Redesigning an antibody against an AlpA family regulator

The antibody in this study covers a patch of helices and loops on an AlpA family transcriptional regulator from Burkholderiales. Leucines, a phenylalanine, a methionine and a cysteine make much of that surface greasy, while arginines, glutamines and exposed backbone supply its polar features. Every structure and outcome below is a computer prediction, and none comes from a binding experiment.

Target sequence: MATHTDTAARVDTAGIAAMLGCTRAHVTDRLTKRPDFPKPFINVSQKMRYWRLGDVQAFLQGKRGTR

Starting antibody Fv: VH: QVQLVQSGAEVKKPGSSVKVSCKASGGSLLRYAISWVRQAPGQGLEWMGGIILLIDLLNYAQKFQGRVTITADESTSTAYMELSSLRSEDTAVYYCARRGFLVLSNSSGGIWGQGTMVTVSS VL: DIQMTQSPSTLSASVGDRVTITCRASQSVSNELAWYQQKPGKAPKLLIYKASSLQSGVPSRFSGSGSGTEFTLTISSLQPDDFATYYCQQYYRNRWTFGGGTKVEIK

Backbone model:
């Protein structure tokens, strides 16, 4: 299943912090405030805010989100 | 392909400071961690600290806290390491190394600069 | 900072020998461990990352194993080019610690 991508895969700010090896505060106060950071696809509240994992990965690679 | 090119060798007197540069040619520093590692003659590798510009993250090894300053300039793709209050024990080769983020790279230190010899003597 | 204890510090071996080097971390580093080879006058060369993944261009006689706190680098059949000093390095949470090194010498 190496080519199968879980399109339901999502990440919150804690997950993004883990990906970068930094604090959640770095993510919320710095990274998500960047104008070029992808928008969350679920944004109901601060506790219910999710990004598509693929969009975050593309951003960290310097790519545009192109799904 | 990316190369890390460091500034030239330096000879310094005790008590002074040294600032070593590390320029990324053919690439950007923004989405990478840049670390500084030194190696005294005949000794092992010793991490000094690192920087990630994307999130303004600076980490210093406890041993060097207070003496080392790491900065970077994305517009010139150059990182810097400054070590102050030099002693003879600081005589070493100083390396910069690039690491991709966990999800972006299959390597944690695959690109290293050529090294900069800093000799501290009176 | 996480401490890395590498053993042995020196190892004498012959061409063709199986060589094993170990590193122990003072706390879990998950799989965020790398192995480097260094020859005199040169920058370290990455061999293994994520504990067991072989870097591109590195011969398959090199392998890594372990997770958490205990890690092993193995050279299945030592070649003349493999006489060098080897370092483990943890990179958990963007902080690096190197082991003390293992010099592999000709017997």

Antibody residues are marked HC for the heavy chain or LC for the light chain, and unmarked residues belong to the target. Numbering runs sequentially along each chain, with no antibody numbering scheme applied.

At the start, HC R31 in CDR-H1 sits near D36 and F59. CDR-H2 covers L20, C22, L31 and R34, and its HC D56 forms a salt bridge with R30. CDR-H3 reaches M19, L20, L60 and Q61, while LC N94 hydrogen-bonds to the backbone of L20 and G21. Each trial is compared with the best design so far, called the working design.

1. What does HC L54→F do? This CDR-H2 leucine rests against L31, R34 and F59. The prediction is essentially unchanged, so the leucine stays. The phenylalanine keeps F59 and makes a backbone hydrogen bond with R34, but loses L31. Nearby, HC R31 parts from both D36 and the like-charged R34. The larger ring seems to trade contacts without a net gain.

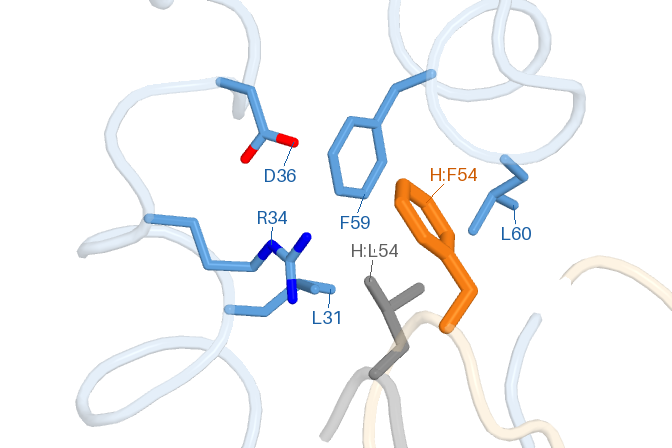
HC L54→F near L31, R34 and F59, with the old side chain in gray, the new one in orange and target residues in blue. The close-ups each come from a single predicted structure, whose polar contacts are dashed; the text goes by what most predictions agree on, which may be fewer bonds.

2. How does HC R31→F fare? The arginine forms a salt bridge with D36, hydrogen-bonds to the F59 backbone and touches G62, with its positive charge close to R34. The change is predicted to stabilize the complex and enters the working design. The ring lies against F59, L60, G62 and R64. In CDR-H2, the salt bridge to R30 gives way to backbone hydrogen bonds from HC I55 and HC D56. Covering nonpolar surface and removing the repulsion from R34 probably outweigh the lost ion pairs.

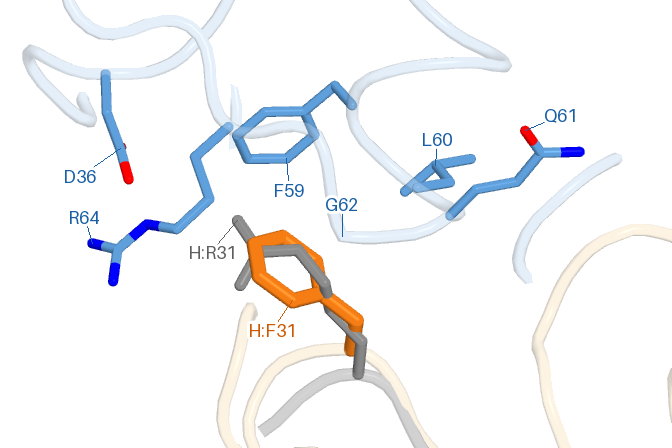
HC R31→F beside D36, F59, L60, G62 and R64.

3. What happens with HC L30→Q and HC F31→L together? HC L30 only grazes R34 and R64, while HC F31 holds the contacts just described. The pair comes out behind in the prediction and is dropped. The variant has no reliable placement on the target, so its contacts cannot be read. Leucine may cover this patch less well than a flat ring, though the glutamine could also be responsible.

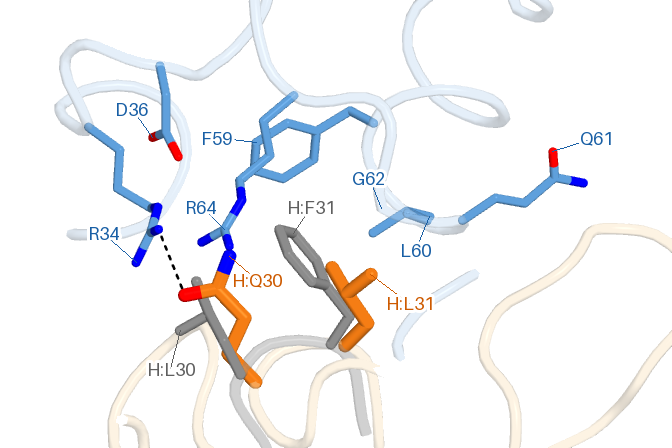
HC L30→Q and HC F31→L near R34, F59, L60 and R64.

4. What is the effect of HC L102→D? In the working design, this CDR-H3 leucine leans on Q57, L60 and Q61. Predicted affinity holds about level, and the change is not kept. The aspartate retains only Q61, to which it now hydrogen-bonds. That polar contact may make up for the lost packing.

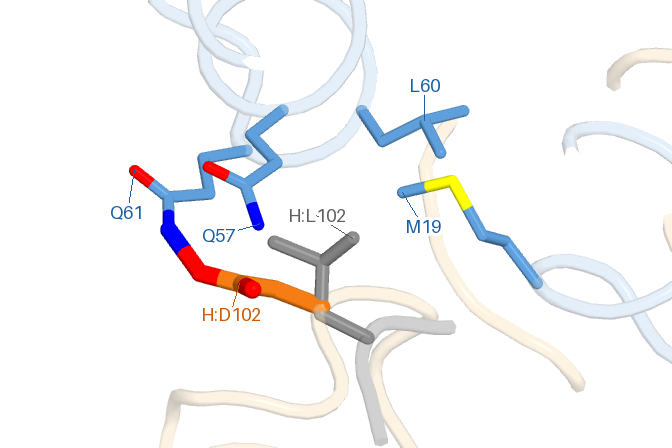
HC L102→D with Q57, L60 and Q61.

5. What comes of HC V103→L, HC L104→P and HC N106→Q? None of these CDR-H3 residues touches the target consistently in the working design. The modelled interface improves, and all three changes carry forward. The new side chains make no lasting contact either. Elsewhere, HC I55 gains L20, and LC N94 loses its hydrogen bonds to L20 and G21. Proline restricts the backbone and might help shape the loop, but the contacts do not explain the gain, and no single change can claim it.

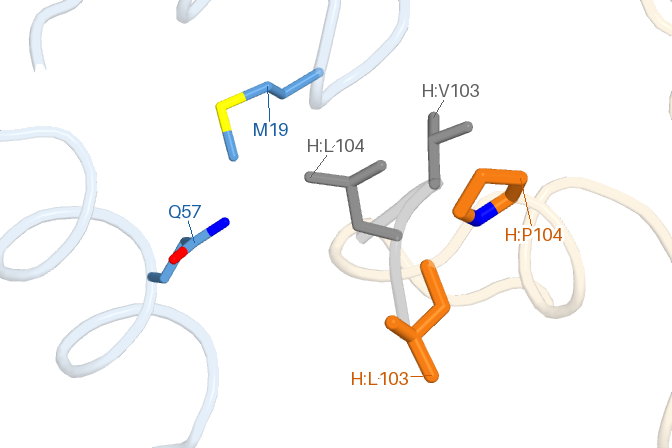
HC V103→L and HC L104→P near M19 and Q57.

6. How does the complex respond to HC F31→H with HC L102→F? HC F31 covers F59, L60 and G62, and HC L102 meets Q57, L60 and Q61. Together the changes are expected to reduce affinity sharply, and both are discarded. The histidine hydrogen-bonds to the L60 backbone and touches L60, Q61 and G62, but loses F59. The new phenylalanine reaches only Q61. Lost nonpolar packing at either site is a plausible cause. The HC D56 salt bridge and an LC N94 hydrogen bond return without rescuing the design.

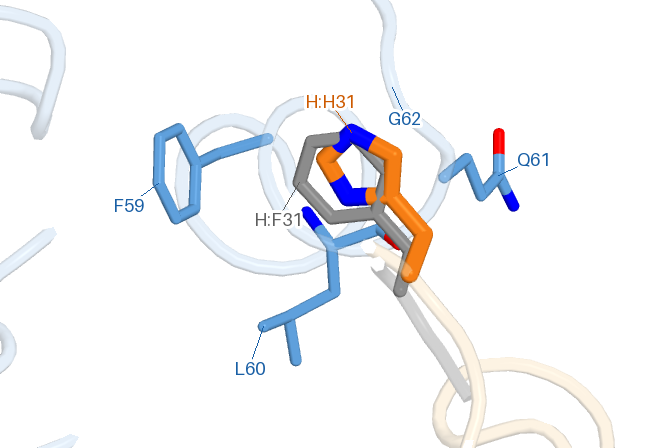
HC F31→H beside F59, L60, Q61 and G62.

7. What follows from HC I55→K, LC R93→K and LC N94→L? HC I55 nestles among L20, C22, H26, R30 and L31, with a backbone hydrogen bond to R30. The two CDR-L3 residues just brush G21. The modelled interface deteriorates badly, so the working design stands. The antibody shifts on the target, HC K55 keeps only L20, and neither new light-chain residue finds a steady partner. The lysine is the likeliest culprit, since it brings a positive charge to a greasy site beside R30, but it is not tested alone.

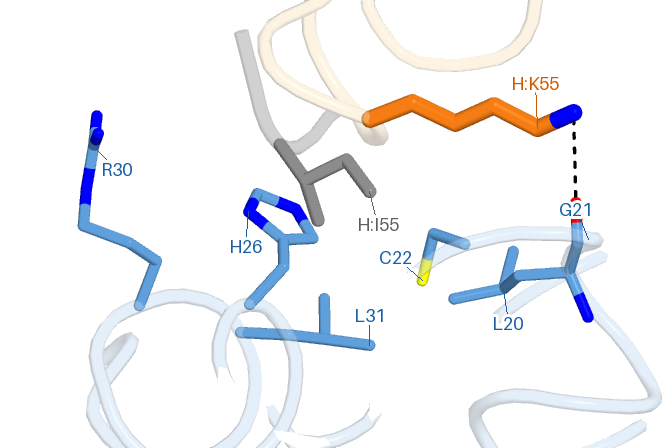
HC I55→K among L20, C22, H26, R30 and L31.

8. What about HC R99→L with HC L102→F? HC R99, in CDR-H3, makes glancing contact with L20 and G21, while HC L102 sits against Q57, L60 and Q61. This pair falls far behind in the prediction and is set aside. HC L99 has no consistent contact, and HC F102 moves over to L20. In CDR-H2, HC I55 loses L20 and HC L57 loses H26. The ring may be displacing its neighbors from L20, although removing the arginine could contribute.

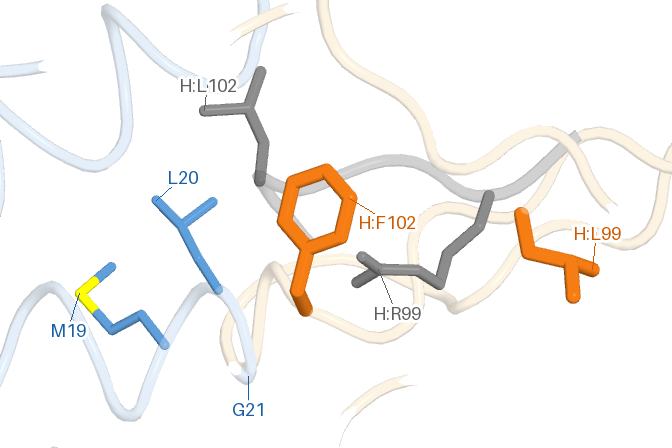
HC R99→L and HC L102→F near M19, L20 and G21, with the old binder laid onto the new pose.

9. Where do HC R99→Y and HC F101→W lead? HC R99 lies at the edge of L20 and G21, and HC F101 bridges L20 and L60. The combination is predicted to destabilize the complex severely, and neither change survives. No dependable binding arrangement emerges. Two bulky rings may crowd the surface around L20, but without a trustworthy structure that remains a guess.

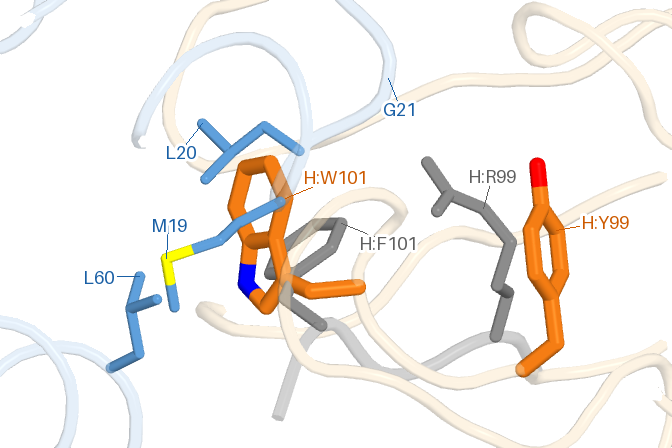
HC R99→Y and HC F101→W near M19, L20, G21 and L60, with the variant laid onto the earlier design's pose.

10. How do HC R99→V and HC L102→Q compare? Again, the arginine skims L20 and G21, and the leucine contacts Q57, L60 and Q61. Expected affinity hardly moves, leaving the working design as it is. The valine makes no steady contact, while HC Q102 forms a backbone-to-backbone hydrogen bond with M19. Both original side chains appear replaceable, which points toward the phenylalanine as the problem in trial 8.

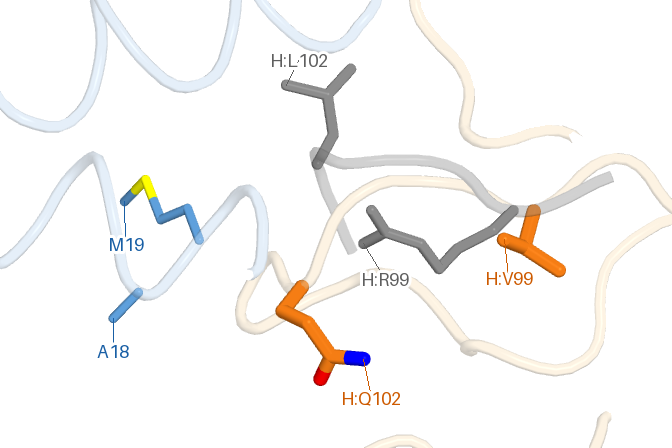
HC R99→V and HC L102→Q near A18 and M19, with the old binder laid onto the new pose.

11. What does HC L102→D do in the loop as altered in trial 5? The leucine still rests on Q57, L60 and Q61. The prediction shows no real difference, and the leucine is retained. This time the aspartate merely grazes M19, while HC L103 takes over Q57 and L60, and HC S105 hydrogen-bonds to Q61. The loop seems able to hand the same job to neighboring residues.

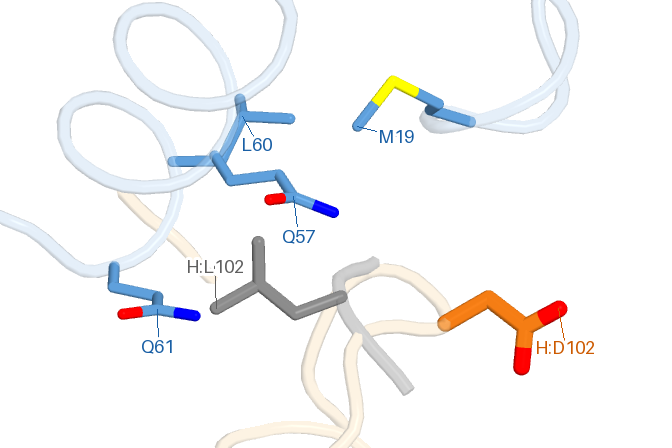
HC L102→D with M19, Q57, L60 and Q61.

12. What is the result of HC L57→Q? This CDR-H2 leucine lies against C22 and H26. The modelled interface deteriorates steeply, and the change is rejected. The glutamine scarcely reaches either residue, and HC I55 loses L20, although LC N94 regains its backbone hydrogen bonds. Because this is a single change, it is good evidence that the site favors a nonpolar side chain over a polar one of similar size.

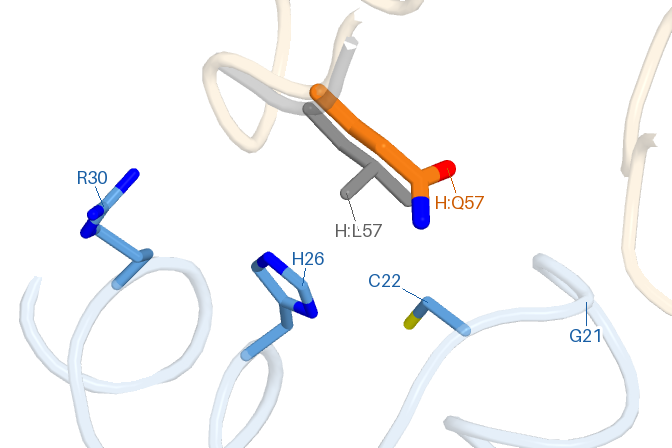
HC L57→Q near G21, C22, H26 and R30.

13. How does HC I55→V with HC G110→E turn out? HC I55 contacts L20, C22, H26, R30 and L31, whereas HC G110 in CDR-H3 has no regular partner on the target. The pair is expected to enhance affinity and joins the working design. The valine keeps L20, C22 and H26, and HC D56 recovers its salt bridge with R30. The glutamate makes no steady contact. A smaller branched side chain may give R30 room to pair with the aspartate, though an indirect effect of the glutamate is also possible.

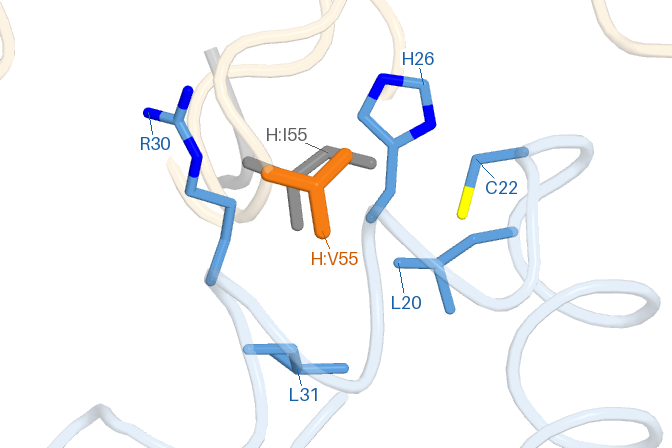
HC I55→V among L20, C22, H26, R30 and L31.

14. What happens when HC I52→L accompanies HC L102→D? HC I52 in CDR-H2 lightly touches L20, and HC L102 remains against Q57, L60 and Q61. This variant comes out ahead in the prediction and becomes the working design. HC L52 is just as peripheral, HC D102 has no stable contact, and HC V55 loses L20. However, HC L103 gains L60 and Q61, and HC P104 gains Q57. The aspartate alone is neutral in earlier designs, so the benefit may depend on HC L52 or on the combination with changes already made.

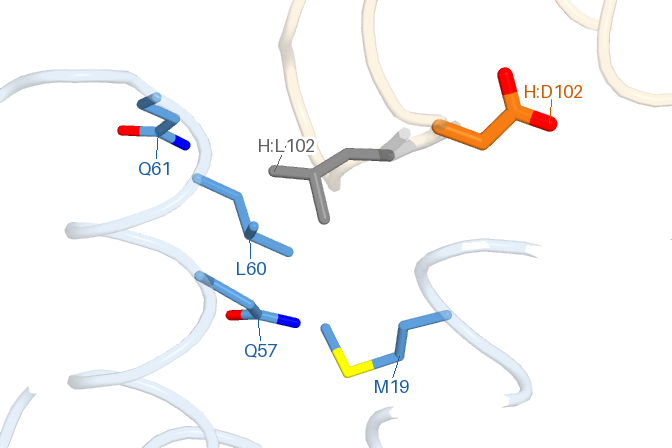
HC L102→D near M19, Q57, L60 and Q61.

15. What do HC L57→Q, HC F101→P and LC R93→G bring? HC L57 touches C22, HC F101 spans L20 and L60, and LC R93 brushes G21 and C22. The trio is predicted to destabilize the complex greatly and is not adopted. Yet HC Q57 contacts C22 and H26, hydrogen-bonding to H26 and the T23 backbone. The proline still meets L20 and L60, and the glycine stays near G21. These contacts offer little explanation. Trial 12 makes the glutamine a suspect, and proline probably buries less surface than phenylalanine.

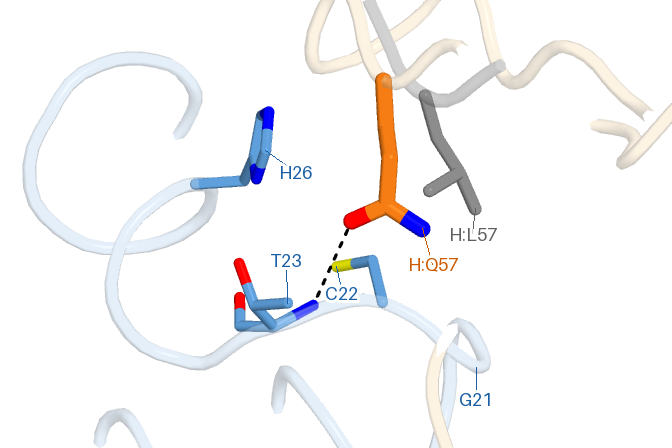
HC L57→Q beside G21, C22, T23 and H26.

16. What is the outcome of HC V55→Q with LC N94→Y? The valine sits against C22, H26 and L31, and the asparagine hydrogen-bonds to the backbone of L20 and G21. Predicted affinity drops heavily, and the working design is unchanged. The antibody finds no convincing position on the target. A polar side chain at HC 55 may be the trouble, as suspected in trial 7, but both trials also replace LC N94, so the effects cannot be separated.

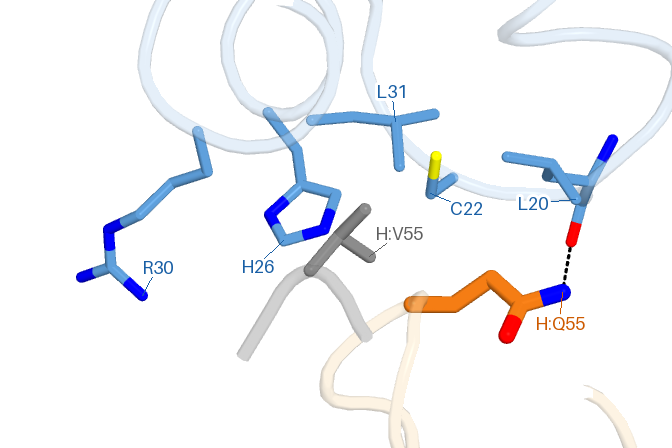
HC V55→Q among L20, C22, H26, R30 and L31.

The best design overall is the one from trial 14. It carries HC R31→F, I52→L, I55→V, L102→D, V103→L, L104→P, N106→Q and G110→E, with the light chain unchanged. It comes out far ahead of the start in the prediction, although confidence in its modelled interface is only moderate.

Final antibody Fv: VH: QVQLVQSGAEVKKPGSSVKVSCKASGGSLLFYAISWVRQAPGQGLEWMGGILLLVDLLNYAQKFQGRVTITADESTSTAYMELSSLRSEDTAVYYCARRGFDLPSQSSGEIWGQGTMVTVSS VL: DIQMTQSPSTLSASVGDRVTITCRASQSVSNELAWYQQKPGKAPKLLIYKASSLQSGVPSRFSGSGSGTEFTLTISSLQPDDFATYYCQQYYRNRWTFGGGTKVEIK

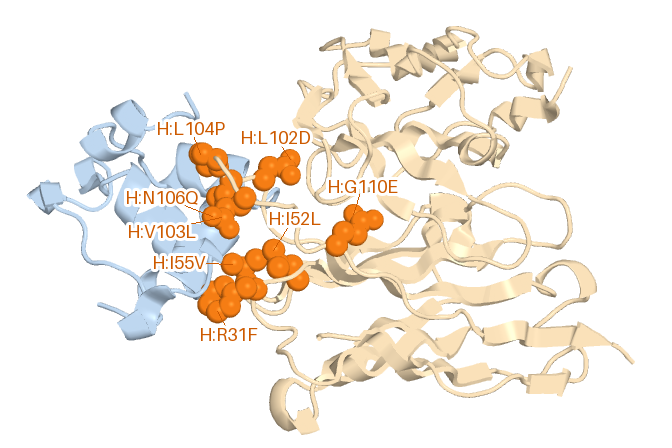
The whole final complex, with the target in pale blue, the binder in pale orange and side chains that differ from the start as orange spheres.

For this target, the predictions favor nonpolar side chains of well-matched size. The clearest preferences are phenylalanine at HC 31, over F59, L60 and G62, and leucine at HC 57, against C22. A compact branched residue suits HC 55 beside C22, H26 and L31. HC L54 covers L31, R34 and F59, and HC F101 spans L20 and L60. HC 102 tolerates polar residues, with HC L103, HC P104 and HC Q106 covering Q57, L60 and Q61 in the final design.

The favored design also keeps the salt bridge from HC D56 to R30 and the hydrogen bonds from LC N94 to L20 and G21. Both appear in much poorer variants too, so they seem unable to replace good packing. The predictions argue against glutamine at HC 57 and a return to arginine at HC 31. On the weaker evidence of combined changes, they also discourage polar or charged residues at HC 55, phenylalanine at HC 102, and replacing HC F101 or LC N94.